The starting design is a nanobody against an anti-sigma factor antagonist from Streptomyces. All structures and binding outcomes here are computational predictions, and none comes from an assay.

Target: MIQPRPLTVDHTSDRRGTLLTLCGELDYEATGCVQEALRHVRLSAGERLVLDLSAVTFCDSNGVTLLVGAHRTARAQDADLAVTGLLPPVAKVLRITGLDTVLAVYGTPEEAFADVP

Starting design: EVQLQASGGGFVQPGGSLRLSCAASGYIFSDYFIGWFRQAPGKEREFVSAISASSSGSTYYADSVKGRFTISRDNSKNTVYLQMNSLRAEDTATYYCAPAVLLDDKIINLEFGYWGQGTQVTVSS

Backbone model:
Amino acid sequence: MIQPRPLTVDHTSDRRGTLLTLCGELDYEATGCVQEALRHVRLSAGERLVLDLSAVTFCDSNGVTLLVGAHRTARAQDADLAVTGLLPPVAKVLRITGLDTVLAVYGTPEEAFADVP
Amino acid sequence: EVQLQASGGGFVQPGGSLRLSCAASGYIFSDYFIGWFRQAPGKEREFVSAISASSSGSTYYADSVKGRFTISRDNSKNTVYLQMNSLRAEDTATYYCAPAVLLDDKIINLEFGYWGQGTQVTVSS
Repeated sequence: MIQPRPLTVDHTSDRRGTLLTLCGELDYEATGCVQEALRHVRLSAGERLVLDLSAVTFCDSNGVTLLVGAHRTARAQDADLAVTGLLPPVAKVLRITGLDTVLAVYGTPEEAFADVP
Repeated sequence: EVQLQASGGGFVQPGGSLRLSCAASGYIFSDYFIGWFRQAPGKEREFVSAISASSSGSTYYADSVKGRFTISRDNSKNTVYLQMNSLRAEDTATYYCAPAVLLDDKIINLEFGYWGQGTQVTVSS
């Protein structure tokens, strides 16, 4: 039996907001880890929450719900959400759900923080 | 997790009416919507209408269907209805219902892998 590696989340502060670096699969098993990380996010108005998804290889409907929750976490603090480093499977999920019309998408966290209005 | 099943499609002449049903099983969070989406052959899926799962019952419609379609909810049957009046050839599509959320005034479909289980509506001129 192969045990899947749990999704990990690393938190980094930036002058323009918060960076969460995710590694693994964005699915039901990731729910507790992501929600816990989001509970610790502190943003000032106009800052940005950035999710680096460059090491995220899978996203299902539970993952979409977690991304919705992240967006709402940022909006509740008068900030916005950007995602970066989308691999093709995850980019497809965002496109078919319509999330790519709502979330700001960048190649890298540096680009996402440079574009904070 | 909520399970949604669309039904009630059929063949109808232009100007006719149909009522689609979306039966829900399981729990629906109050900040969710139940949305109707459609996909015609050779086209991308598009939003049609949505109704809030909250007690407010707020409704949203695509511009192409405003005034012709009415979305409603019967909580005793855990069912959402789409009343489609004044049907036109351009309404021909497979119709799907799915859980959705409202983000930045856009309805986001939460169920992206369920496109093979819709109900066909055909308006024949």

Residues are numbered sequentially along each chain, not by an antibody scheme. The binder lays CDR3 across a mostly helical surface. Its V101, L103, I108 and F112 cover a hydrophobic stretch that includes target V64, V68, V93, I96, L99 and V102. Binder D104 pairs with target H71 and R75, while the backbones of N109 and L110 hydrogen-bond to target T97 and S61, respectively. Each design mutates the parent, meaning the best design so far.

## Design 1: Y32F+F33A

In CDR1, Y32 grazes target T65 and F33 makes no lasting target contact. As a result of Y32F+F33A, predicted affinity is lost. The model cannot place the variant reliably. Such sparse contacts do not explain the loss, though F33 may support the binder's own loops.

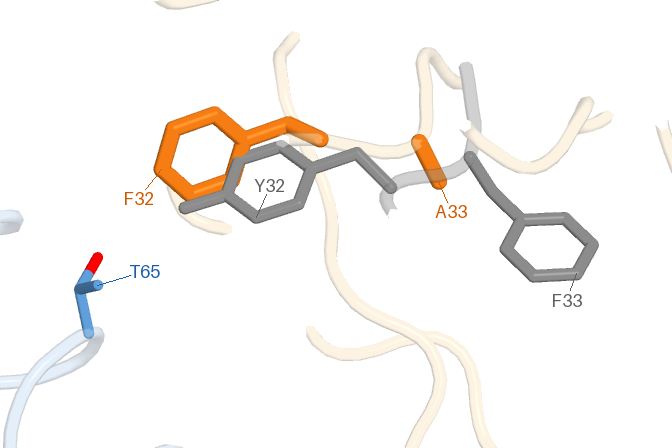
Y32F+F33A beside target T65, with old side chains gray, new ones orange and target residues blue. Dashes in these pictures mark polar contacts in a single prediction; only those that persist from model to model count as bonds in the text.

## Design 2: I108F+F112N

In CDR3, I108 rests against target T97, L99 and V102, and F112 against D60, S61, V64, V93, I96 and T97. Relative to the parent, I108F+F112N greatly weakens the predicted association. No dependable pose emerges. A ring may crowd position 108, or asparagine may be too polar for the surface under 112.

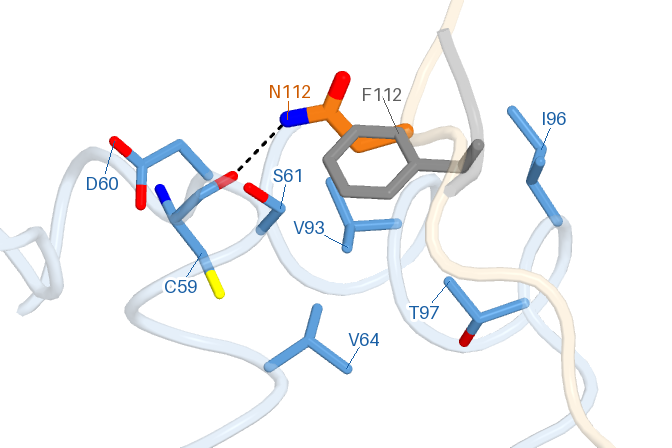
F112N near target D60, S61, V64, V93, I96 and T97.

## Design 3: L103F+D104S

Binder L103 lies against target V68, H71, R72 and V102. D104 hydrogen-bonds to H71, forms a salt bridge with R75 and touches V102. Carrying L103F+D104S, the nanobody is expected to bind far more weakly than the parent. Its placement is uncertain. Serine cannot supply the charge pair, and phenylalanine may overfill the leucine's site.

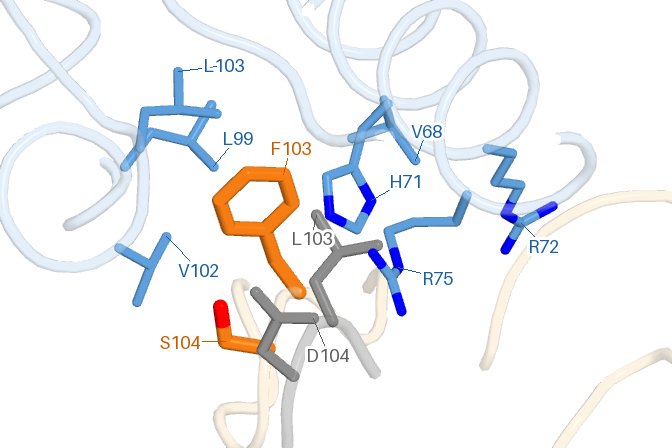
L103F+D104S among target V68, H71, R72, R75 and V102.

## Design 4: K106R+G113D

In CDR3, K106 touches target V102, while G113 has no stable contact. The K106R+G113D variant is predicted to be a better binder and becomes the parent.

R106 reaches target T101 as well as V102, and D113 sits against S61 and hydrogen-bonds to it. Framework E44 also gains a salt bridge with target R95. These additions around the intact hydrophobic center plausibly explain the gain, but neither mutation can be credited alone.

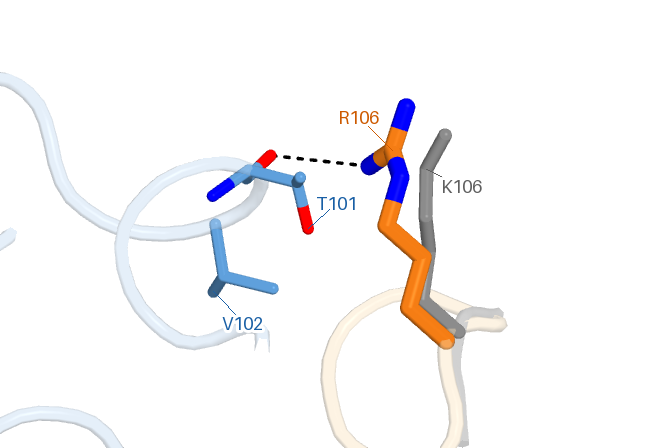
K106R beside target T101 and V102.

## Design 5: D31V+L103H

In this parent, D31 of CDR1 forms a salt bridge with target R72, and L103 contacts V68, H71 and V102. Taken together, D31V+L103H appears to strongly disfavor modelled binding. The complex has no trustworthy pose. Valine removes a charge partner for R72, and histidine brings polarity to the target's valines, so either could be responsible.

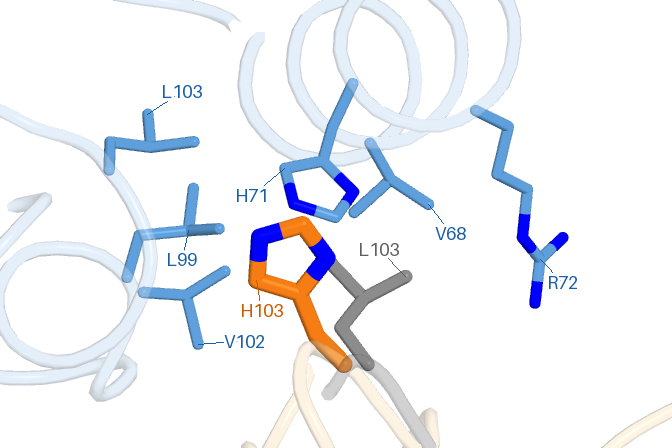
L103H, overlaid on the earlier design's pose, near target V68, H71, R72 and V102.

## Design 6: I108L+D113Y

Binder I108 lies along target T97, G98 and L99, and D113 hydrogen-bonds to S61. The predicted effect of I108L+D113Y is that binding gets much weaker. The binder's position is unresolved. Leucine keeps the hydrophobicity but moves the branch point, which may spoil the fit, and tyrosine may be too large beside S61.

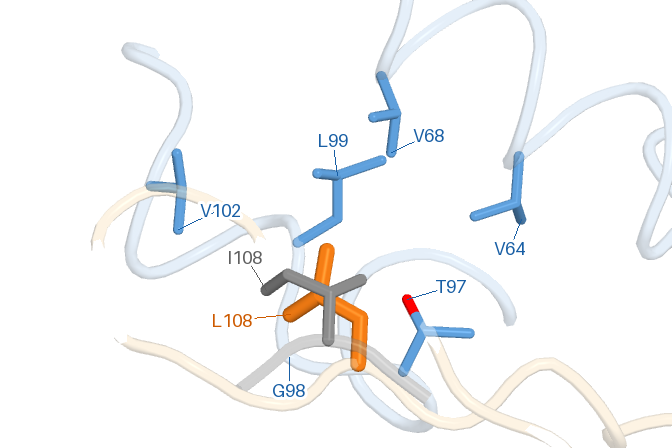
I108L near target T97, G98, L99 and V102.

## Design 7: I107Q+F112Y

Binder I107 only brushes target T97, whereas F112 covers the patch around V64, V93 and I96. As a result of I107Q+F112Y, much of the predicted affinity is lost. No reliable complex is obtained. The added hydroxyl may lack room or a partner, though I107Q could also disturb the loop.

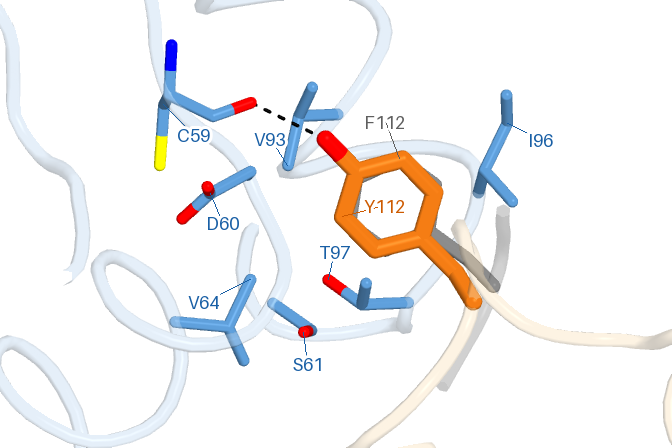
F112Y facing target D60, S61, V64, V93, I96 and T97.

## Design 8: L103F+F112Y

This design changes L103, which meets target V68, H71 and V102, along with F112, over V64, V93 and I96. Relative to the parent, L103F+F112Y sharply weakens the computed association. The pose is again uncertain. Each mutation has now fared badly with different partners, suggesting that added bulk suits neither site, although neither is tested alone.

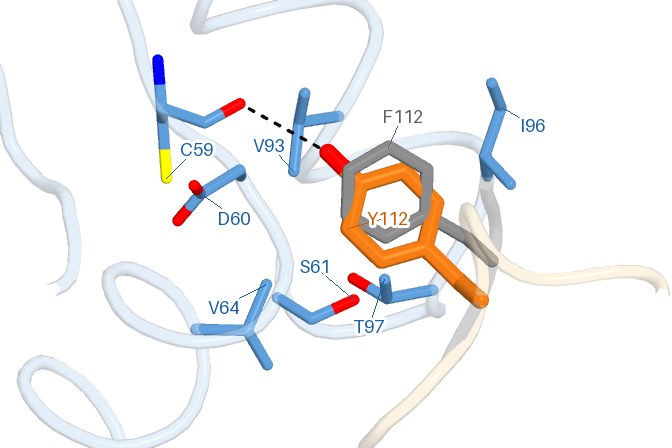
F112Y with target S61, V64, V93, I96 and T97 around it.

## Design 9: Y32Q+L110Y

Y32 has no persistent target contact in this parent, and L110 binds target S61 through its backbone. Carrying Y32Q+L110Y, the nanobody is predicted to be a weaker binder.

Y110 keeps the backbone bond and adds contact with target V64, while Q32 stays off the target. These contacts do not account for the decline. A rigid ring may fit awkwardly at 110, or Y32 may help shape CDR1.

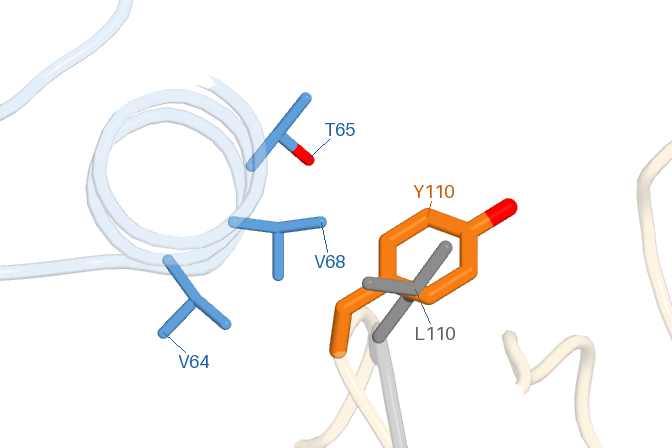
L110Y beside target V64, T65 and V68.

## Design 10: D31N+D104G

Binder D31 pairs with target R72, and D104 with H71 and R75. The D31N+D104G variant is modelled as a far worse binder than the parent.

N31 only skims R72, and G104 keeps just a faint contact with V102. Both salt bridges and the H71 hydrogen bond disappear, as does the backbone bond between binder N109 and target T97. That more distant loss suggests the whole loop loosens.

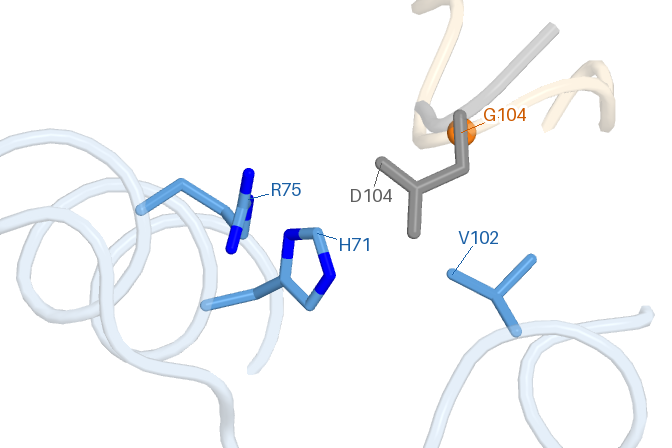
D104G near target H71, R75 and V102.

## Design 11: D31I+D104E

The same aspartates change, D31 opposite target R72 and D104 opposite H71 and R75. As a pair, D31I+D104E appears to heavily disfavor predicted binding. The model settles on no clear pose. Keeping the charge at 104 is not enough here: glutamate may overreach its partners, or losing the R72 salt bridge may dominate.

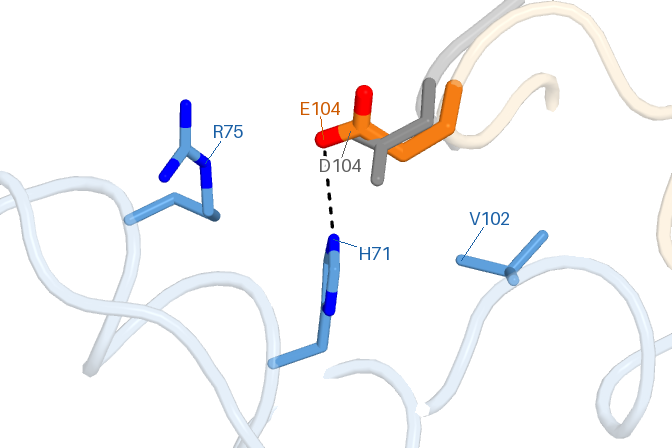
D104E near target H71, R75 and V102.

## Design 12: D104V+L110A

D104 links to target H71 and R75, and the L110 backbone to S61. The expected effect of D104V+L110A is that binding gets far weaker. The variant cannot be positioned with confidence. Alanine can still make a backbone bond, whereas valine cannot replace the aspartate's polar bonds, making D104V the likelier cause.

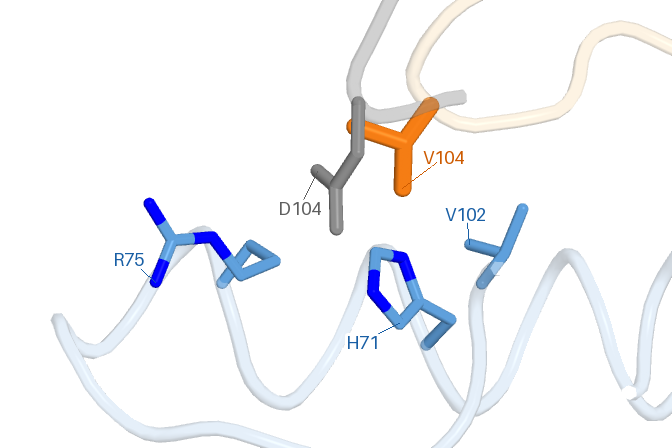
D104V near target H71, R75 and V102.

## Design 13: Y32E+L103N

Y32 makes no regular target contact, while binder L103 sits on target V68, H71 and V102. As a result of Y32E+L103N, predicted affinity falls steeply. No credible pose results. Like histidine, asparagine is probably too polar for this site, though Y32E may contribute.

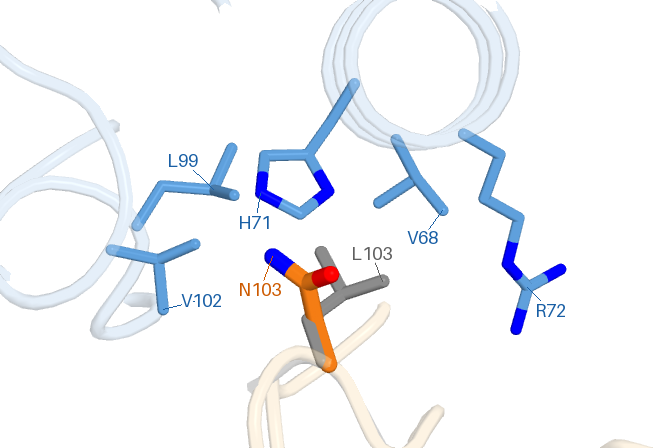
L103N, overlaid on the earlier design's pose, near target V68, H71, R72 and V102.

## Design 14: N109R+L110I

Both residues bind through their backbones, N109 to target T97 and L110 to S61. Relative to the parent, N109R+L110I weakens the predicted association.

Both bonds survive, and R109 adds contact with T97 and a hydrogen bond to the target's I96 backbone. The contacts leave the loss unexplained. Isoleucine's branching near the backbone could strain the loop, or ordering a long arginine could cost more than it returns.

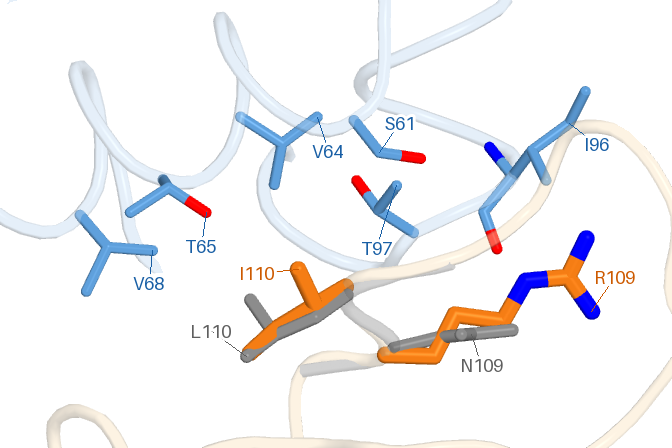
N109R+L110I near target S61, V64, I96 and T97.

## Design 15: L110M+F112A

L110 holds target S61 by its backbone, and F112 spreads over D60, S61, V64, V93, I96 and T97. Carrying L110M+F112A, the nanobody is predicted to be a stronger binder, and both mutations are kept.

M110 retains the backbone bond and lies across target V64, T65 and V68. A112 still touches D60 and V93 and gains a backbone hydrogen bond to S61, and binder E111 now bonds to S61 too. Removing the ring may let the loop settle closer while flexible methionine takes over V64. The mutations may therefore depend on each other.

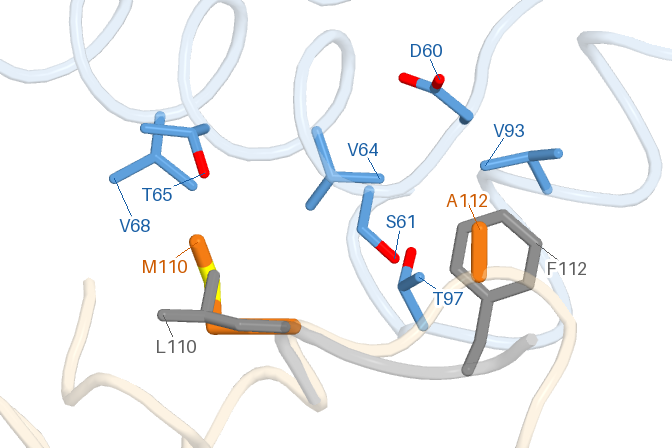
L110M+F112A among target D60, S61, V64, T65, V68 and V93.

## The resulting design and what the target favors

The best design overall carries K106R+L110M+F112A+G113D. It is predicted to bind far better than the start, with moderate confidence in its interface.

Final design: EVQLQASGGGFVQPGGSLRLSCAASGYIFSDYFIGWFRQAPGKEREFVSAISASSSGSTYYADSVKGRFTISRDNSKNTVYLQMNSLRAEDTATYYCAPAVLLDDRIINMEADYWGQGTQVTVSS

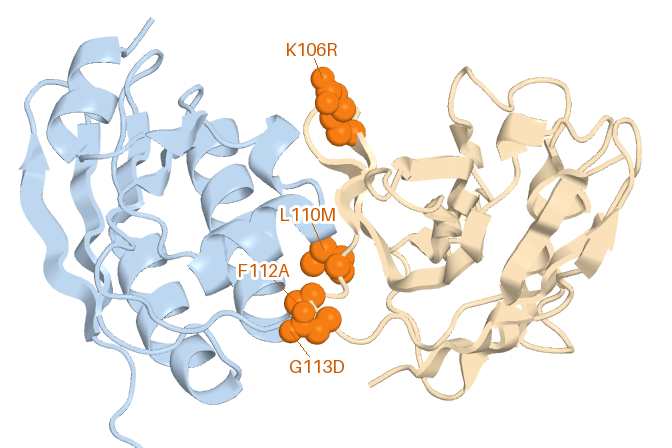
The whole final complex, with the target pale blue, the binder pale orange and side chains that differ from the start as orange spheres.

The predictions favor a CDR3 that covers the target's hydrophobic surface with aliphatic side chains: V101 on V68, L103 on V68 and V102, I108 along T97 to L99, and M110 across V64, T65 and V68. Alongside M110, a small residue suits position 112, so the original ring is dispensable.

Around that center, they favor aspartate at 104 for target H71 and R75, an acidic framework residue at 44 for R95, and backbone bonds from 109 to T97 and from 110 and 112 to S61, supported by E111. R106 and D113 help as a pair, although D113 shows no steady contact in the final pose.

They disfavor aromatic or polar residues at 103, any tested replacement of D104, and tyrosine or asparagine at 112. Designs that alter D31, Y32 or I108 also all lose predicted affinity. Every mutation is tested with a partner, so these preferences for individual positions remain inferences.